# Substitutions in a minibinder against a Lachnospiraceae DUF4375 protein

The target was a DUF4375 domain-containing protein from Lachnospiraceae.

Target sequence: MEFEQDYIMRMIKSIVSFFIKLITGKSDTVYELPSDGIYTPCDDIFARILSLANGGKINEAENLLYANVEPDSKDYLLMGLTFYSHINEYTDNFLSDHNYSRQEIQDGIIAFTKEFTIDEMNCLSLYQTLEEML

Starting binder sequence: MYEEVKKLVEKMLEVDDEELEKILKNVEYFRPFWKILFYAVLDVRNSLDKERVSELLIELLLDAFENYKEYKEKKEGKEEKEENN

Backbone model:
């Protein structure tokens, strides 16, 4: 049981790294708040969703992330993938105690990345088109 | 291992969506993640820089295989301890 959850957590980490490298051109760069404390709107959202999730309001953090999506922003996509990487480091007990799950991280990444229309993610746009036809 | 995964990636890039889904669902170490891997393969198929993105997909699947191997070794090692105790 513990070993299976560690495996799932590691796989999600590998998957997030794949998408980050896809966006950044083989750089494993994560989103970081500026050390000088001068925040952009994207920085403000990241700080808010981290605070919500660390406080156990994981679903509320995810809803805020979705509500503010900028479909053509690579920075917003990188920020959201970093958020999923952050909550993937939570224990299974913390996730379940707060009405979330490790499976919902996978589902969330899929749904989140579908919101974007950038060149590096062109096949997600094609998938949305195929779903509409079916 | 690399060559085996490379061949699998090449096959996944060639087959249609129905066959791709079958491959991802039937391989034990892909099955829990088959949806997100399906999307990753679609990203590679339509990328303008297919060589770079294909190598990223190979890296992802190599990681998946190693993670699964470690999981199976830890699970089997625990079962041996319990039998011996």
């Amino acid at each position: 049981m513990e070993f299976e959850q560690d495996y799932i957590m590691r796989m999600i980490k590998s998957i997030v790294s794949f998408f980050i490298k896809l966006i950044t051109g083989k750089s494993d760069t994560v989103y970081e708040l500026p050390s000088d404390g001068i925040y952009t709107p994207c920085d403000d959202i990241f700080a808010r969703i981290l605070s919500l999730a660390n406080g156990g309001k994981i679903n509320e953090a995810e809803n805020l992330l979705y509500a503010n999506v900028e479909p053509d922003s690579k920075d917003y996509l990188l920020m959201g993938l970093t958020f999923y990487s952050h909550i993937n480091e939570y224990t299974d007990n913390f996730l379940s105690d707060h009405n979330y799950s490790r499976q919902e991280i996978q589902d969330g990444i899929i749904a989140f990345t579908k919101e974007f229309t950038i060149d590096e993610m062109n096949c997600l746009s094609l998938y949305q088109t195929l779903e509409e036809m079916l | 291992m690399y060559e085996e995964v490379k061949k699998l990636v090449e096959k996944m890039l060639e087959v249609d969506d129905e066959e791709l889904e079958k491959i991802l669902k039937n391989v034990e170490y892909f099955r829990p993640f088959w949806k997100i891997l399906f999307y990753a393969v679609l990203d590679v198929r339509n990328s303008l820089d297919k060589e770079r993105v294909s190598e990223l997909l190979i890296e992802l699947l190599l990681d998946a295989f190693e993670n699964y191997k470690e999981y199976k070794e830890k699970k089997e090692g625990k079962e041996e301890k319990e039998e011996n105790n």

All structures and binding effects described here were computed, and confirming them would take experiments.

## Trial 1: D43V

D43, in the binder's third helix, lay against target C123. Replacing it with valine improved predicted binding, and this variant became the template, the design on which further substitutions were made. V43 contacted target L22, while binder Y39 gained target L130. The likely benefit was the removal of a charge, costly to strip of water, from a largely hydrophobic surface.

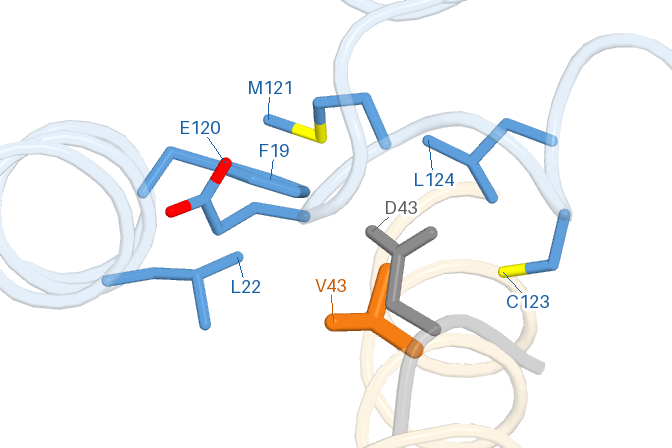
D43V with the old side chain in gray, the new one in orange, and target residues including L22, M121 and C123 in blue. Throughout, dashed lines are the polar contacts of just the one model drawn; a bond that most other predictions lack is treated as absent in the text.

## Trial 2: D17L/K35P

Binder D17, in helix 2, had no lasting contact with the target, and K35, in helix 3, only grazed target I110 and L130. Predicted binding was essentially unchanged by the pair, so the template was retained. L17 stayed off the interface and P35 brushed target I110, while the contacts of binder Y39 with target L130 and binder V43 with target L22 disappeared. Proline often disrupts helices, but any such cost was not evident here.

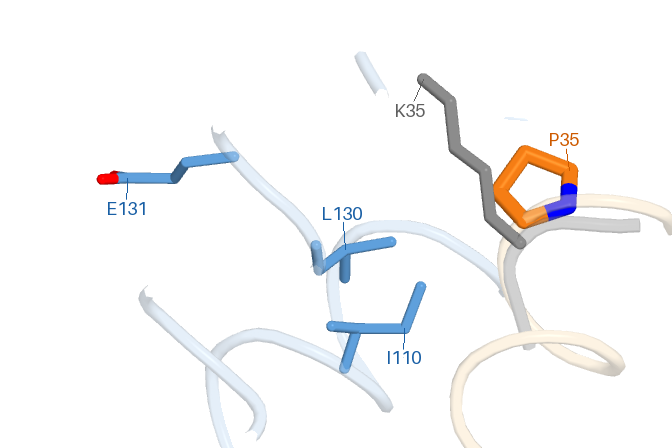
K35P beside target I110, L130 and E131.

## Trial 3: A40I

The small A40 side chain in binder helix 3 touched target F18. With isoleucine there, computed binding went up, and A40I was carried forward. I40 reached target I15 and F19 as well as F18, probably filling hydrophobic space that alanine had left open. The gain came even though binder F33, I36 and V43 lost contact with target I15, F19 and L22, respectively.

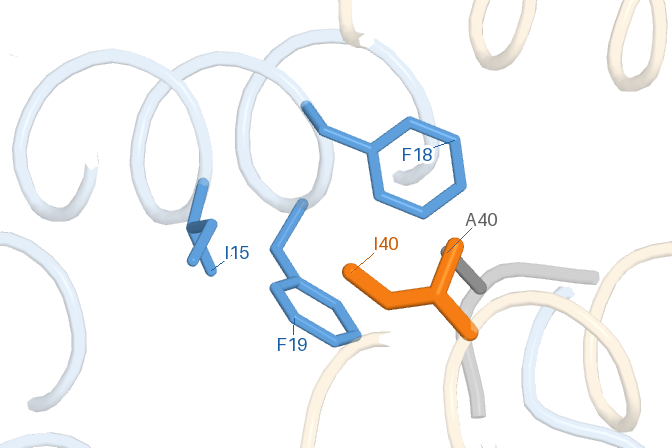
A40I with target I15, F18 and F19.

## Trial 4: V53A

In binder helix 4, V53 rested on target F18 and L22. Shortening it to alanine was predicted to be tolerated, with no clear gain, and was not adopted. A53 only skimmed those residues. Elsewhere, binder Y39 met target C123, binder V44 met target F18, and binder N46 hydrogen-bonded to the backbone of target N122, which may have offset the lost packing.

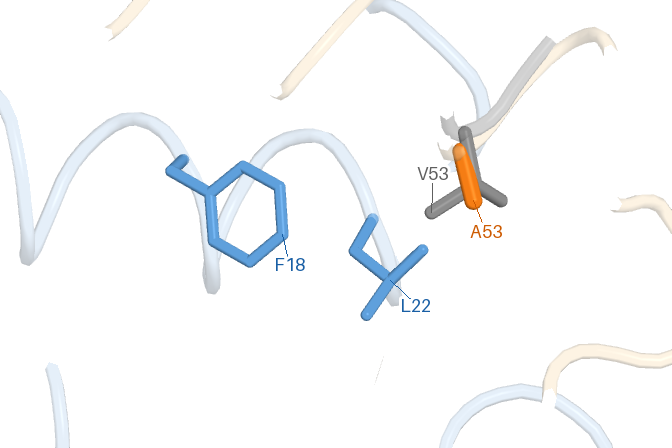
V53A next to target F18 and L22.

## Trial 5: I40W/L42F

This trial put aromatic rings in binder helix 3 in place of I40, which contacted target I15, F18 and F19, and L42, which contacted target L126. The variant was expected to be a much weaker binder and was set aside.

W40 kept target F18 and F19 but traded I15 for L22, and F42 touched target L126 and L130. Binder P32 gained a backbone hydrogen bond to target Q106, but binder I36, F38 and L60 parted from target Q106, M133 and M11, respectively. Tryptophan may have been too bulky to let the helices sit together, although its effect could not be separated from that of L42F.

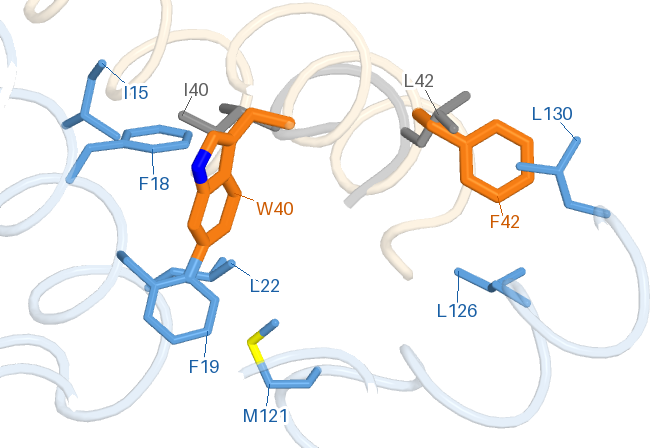
I40W/L42F among target I15, F18, F19, L22, L126 and L130.

## Trial 6: F38W/K74R

F38 in binder helix 3 lay against target T129 and M133, while K74 in helix 4 touched target F3 and sat near the like charge of target R10. Computed binding went down with the two substitutions, and neither was kept. W38 had no stable target contact. R74 formed a salt bridge with target D6, still touching F3 and still close to R10. Binder K35 gained target I110, and binder L42 lost target L126. Lost hydrophobic packing plausibly outweighed the new salt bridge, but either substitution could have been responsible.

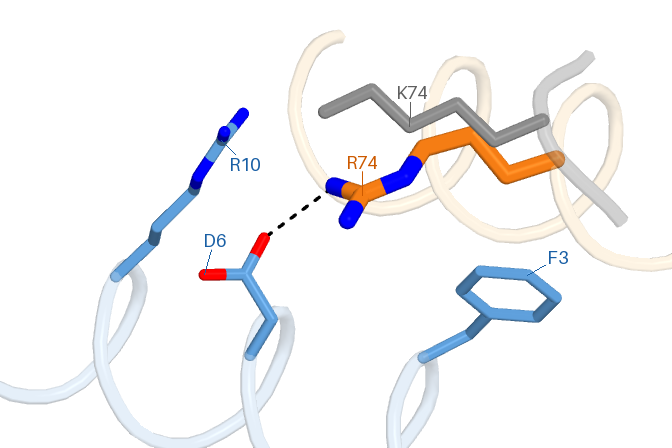
K74R with target F3, D6 and R10.

## Trial 7: Y29A/N67E

Binder Y29, in a loop, made a backbone hydrogen bond to target Y7, and N67, in helix 4, leaned on target Y7 and R10. Together the substitutions were predicted to be advantageous, and both entered the template. A29 preserved the hydrogen bond, which needed no tyrosine ring on the binder. E67 kept the packing and added a salt bridge with target R10. That charge pairing offered a possible explanation, but the trial did not show which substitution mattered.

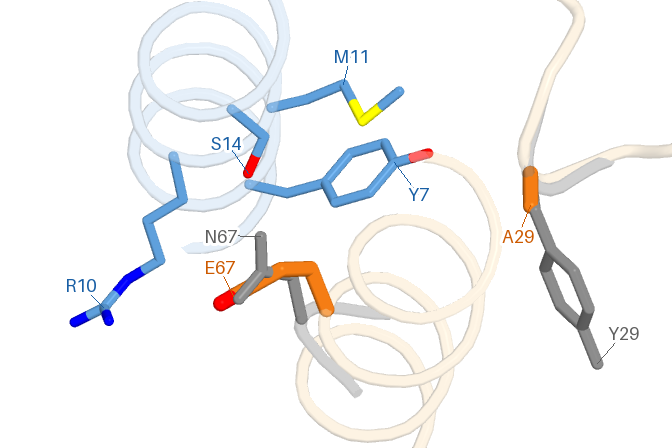
Y29A/N67E with target Y7, R10, M11 and S14.

## Trial 8: K75L

K75, in binder helix 4, made only glancing contact with target F3. Leucine left computed binding about level, and the template stood. L75 engaged F3 no more closely, suggesting that the position was too peripheral for added hydrophobicity to matter.

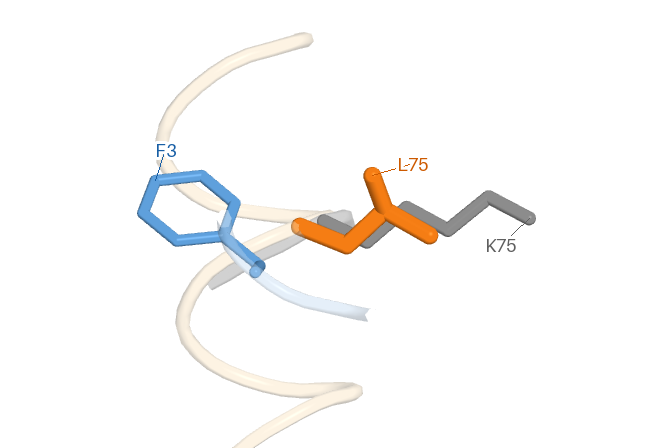
K75L near target F3.

## Trial 9: Y71K

The ring of Y71, also in binder helix 4, lay across target F3, E4 and Y7. Lysine in its place was expected to hurt, so the tyrosine stayed. K71 still reached target E4 and Y7 but lost F3, and it formed no salt bridge with E4. A flexible, charged chain was probably a poor replacement for a flat ring against this aromatic patch.

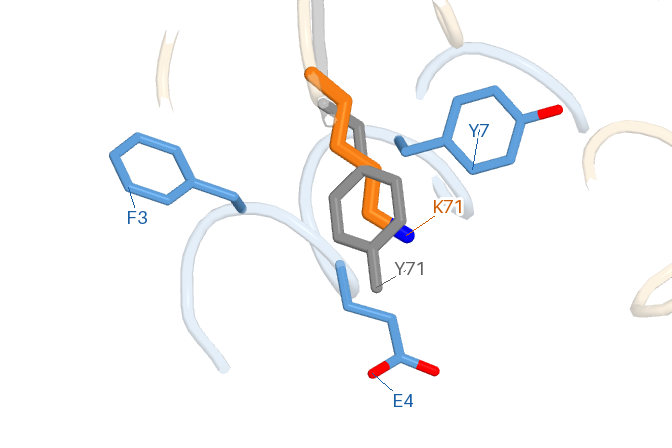
Y71K with target F3, E4 and Y7.

## Trial 10: L48Q

L48 sat in a binder loop without any persistent target contact. Exchanging it for glutamine made no appreciable difference to predicted binding, and leucine was retained. Q48 was equally disengaged, which likely explained why the change in polarity mattered so little.

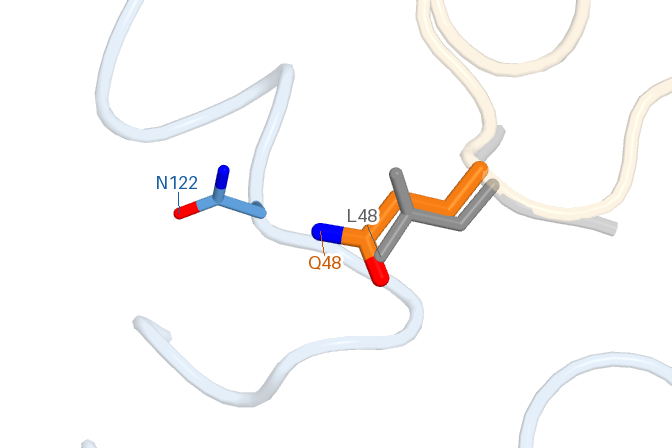
L48Q and target N122.

## Trial 11: S47A

The neighboring binder loop residue, S47, also lacked a regular partner on the target. Alanine was expected neither to help nor to hurt and was not carried forward. A47 made no lasting contact either, so the serine hydroxyl appeared dispensable.

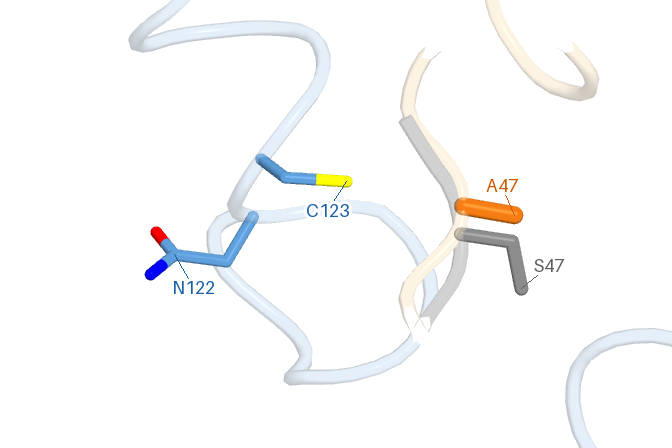
S47A with target N122 and C123.

## Trial 12: Y39M/L60Y

Y39 in binder helix 3 nestled against target F19, I110, T113 and K114, hydrogen-bonding to T113 and the K114 backbone. L60 in binder helix 4 covered target M11, S14, I15 and F18. Predicted binding was sharply reduced when both were replaced, and the template was left alone.

M39 touched target F19, I110 and L124 but made neither hydrogen bond, and Y60 lost target M11. Binder I36 also lost target Q106, and binder R52 lost its hydrogen bonds to the backbone of target K21 and L22. Removing the tyrosine at 39, crowding the site at 60, or both could have unsettled the interface.

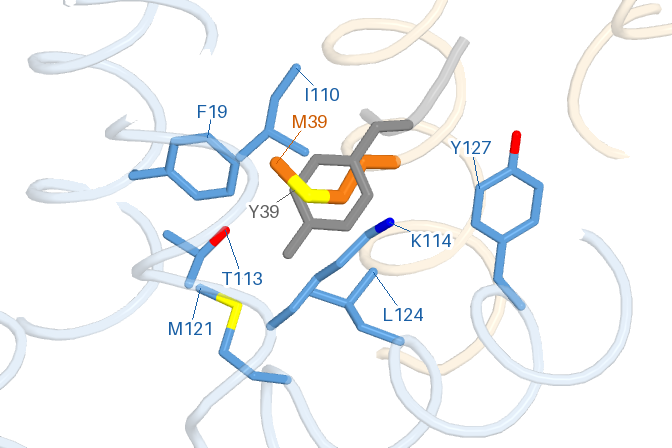
Y39M among target F19, I110, T113, K114 and L124.

## Trial 13: I40Y/V53L

In the current template, binder I40 contacted target F18 and F19, and binder V53 contacted target L22. Enlarging both was predicted to be severely damaging, and the pair was dropped. Y40 touched target I15, F18 and F19 and hydrogen-bonded to the I15 backbone, while L53 stayed on target L22. However, binder I36 and L60 lost target Q106 and M11, respectively, and binder R52 lost its bond to the target L22 backbone. The resemblance to I40W/L42F suggested that position 40 lacked room for a large ring, though neither aromatic was tested alone.

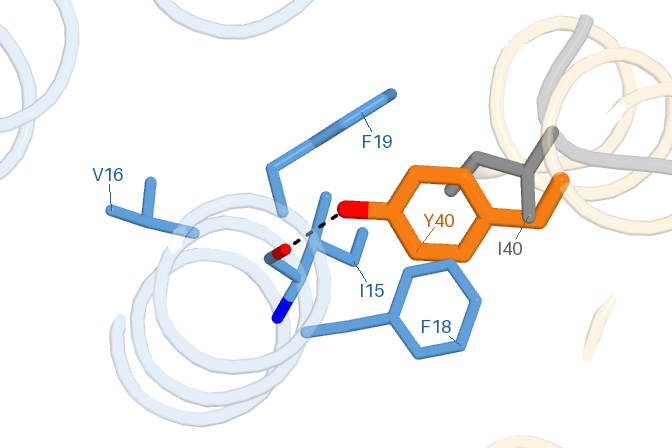
I40Y with target I15, V16, F18 and F19.

## Trial 14: I36F/L37W

In binder helix 3, I36 fitted among target I15, Q106, I109 and I110, whereas L37 scarcely reached target M11. Computed binding went down steeply with the aromatic pair, which was not kept. F36 held the target isoleucines but lost Q106. W37 settled on target M11, while binder L60 lost both M11 and I15. The added bulk seemed to displace existing packing, with each substitution's share unresolved.

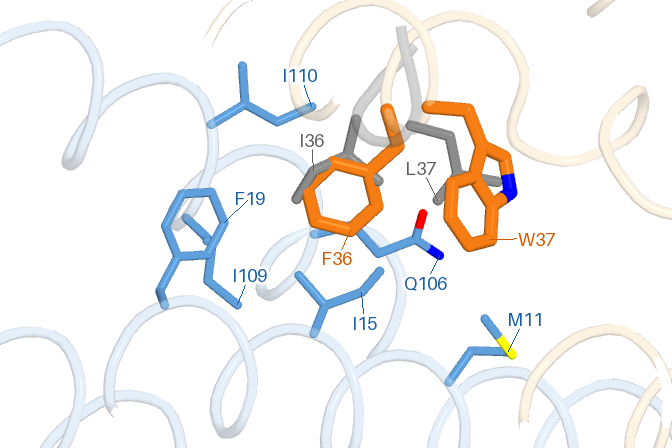
I36F/L37W among target M11, I15, Q106, I109 and I110.

## Trial 15: D63S

D63 in binder helix 4 formed a hydrogen bond with target S14. The serine variant was expected to bind about as well and did not replace the template. S63 maintained that bond, and binder L48 picked up a contact with target D119. A small polar group apparently sufficed here, with or without a charge.

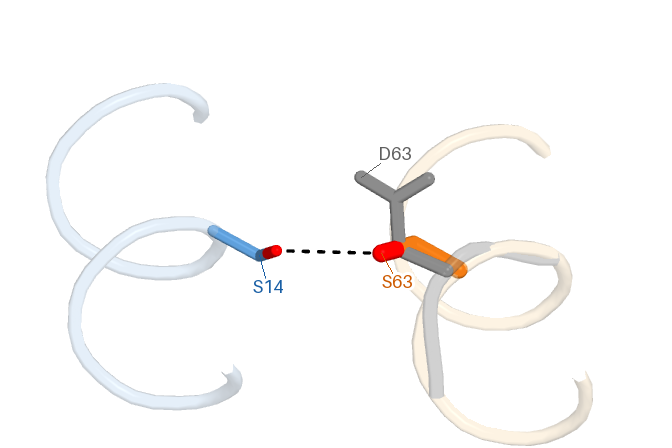
D63S beside target S14.

## Trial 16: E67K

This substitution reversed the charge of binder E67, which lay against target Y7 and R10 and formed a salt bridge with the latter. Predicted binding was roughly unchanged, and glutamate remained in the template.

K67 touched target Y7, R10 and M11, bringing a positive charge close to R10. Binder P32 gained a backbone hydrogen bond to target Q106, binder F33 and Y39 gained target I15 and L126, respectively, and binder L60 lost target M11. Either these adjustments compensated, or the salt bridge had contributed little. This weakened the case for crediting it with the gain from Y29A/N67E.

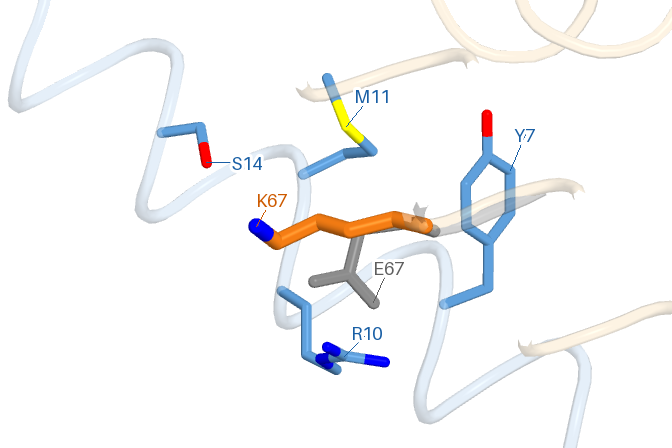
E67K with target Y7, R10, M11 and S14.

## Trial 17: L60G

Glycine removed the side chain of binder L60, which had spanned target M11, S14, I15 and F18. The result was expected to be a weaker binder, so leucine was kept. G60 had no sustained target contact. Target K21 also lost its backbone hydrogen bond from binder R52 and its salt bridge with binder E59. An unfilled hydrophobic site was the likely cause, perhaps compounded by glycine loosening helix 4.

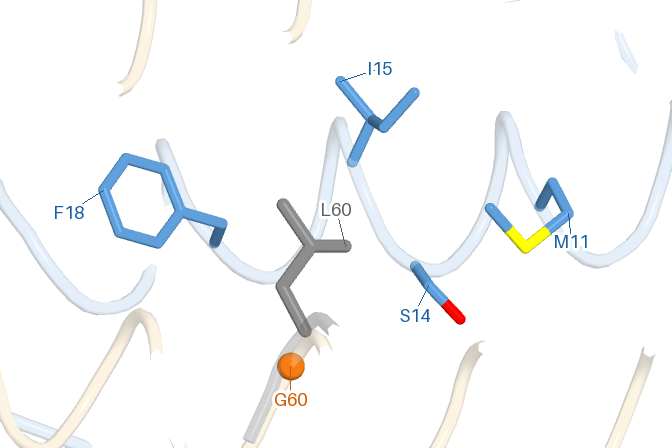
L60G opposite target M11, S14, I15 and F18.

## Trial 18: E67W

Binder E67, with its packing against target Y7 and R10 and its salt bridge to R10, was changed to tryptophan. The substitution was predicted to be tolerated but brought no advantage, leaving the template as it was. W67 contacted target Y7, R10 and M11 without the salt bridge. Since acidic, basic and aromatic residues fared alike, the position probably had spare room and no strict charge requirement.

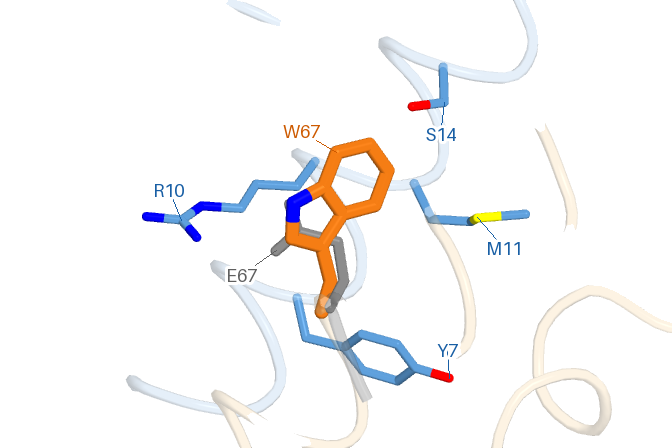
E67W alongside target Y7, R10, M11 and S14.

## The design with Y29A/A40I/D43V/N67E

The best design was the template established in trial 7, carrying Y29A/A40I/D43V/N67E. It was expected to be a much stronger binder than the starting design, and its interface was modelled with confidence.

Final binder sequence: MYEEVKKLVEKMLEVDDEELEKILKNVEAFRPFWKILFYIVLVVRNSLDKERVSELLIELLLDAFEEYKEYKEKKEGKEEKEENN

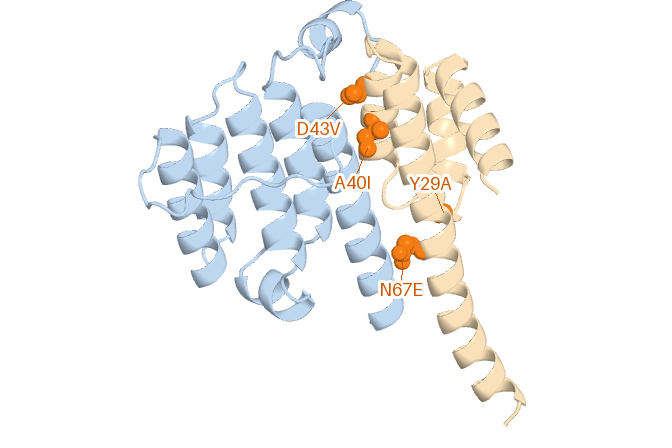
The whole final complex, with the target in pale blue, the binder in pale orange and the side chains that differ from the start as orange spheres.

## What the predictions favored

The interface rested mainly on binder helices 3 and 4, which covered a hydrophobic target surface formed by M11, I15, F18, F19, L22, I109 and I110. Here the predictions favored medium-sized aliphatic side chains. Single substitutions supported isoleucine over alanine at binder position 40, valine over aspartate at 43 (where it finally contacted target M121), and leucine over glycine at 60. They also supported tyrosine over lysine at 71, against target F3 and Y7. Keeping binder I36, F38 and the hydrogen-bonding Y39 looked prudent, although that evidence came only from paired substitutions.

Polar contacts bordered this core. Binder R52 and E59 engaged target K21 but were never varied, while D63 (facing target S14) and E67 (facing target R10) could give up their negative charge with little predicted effect. The substitutions tried at binder positions 17, 35, 47, 48 and 75, all off the interface or at its edge, offered no computed gain.

The predictions disfavored stripping the side chain from position 60 or the ring from 71. Above all, they argued against crowding the core: every variant with a large predicted loss was a double substitution that placed a new aromatic residue at binder position 36, 40 or 60.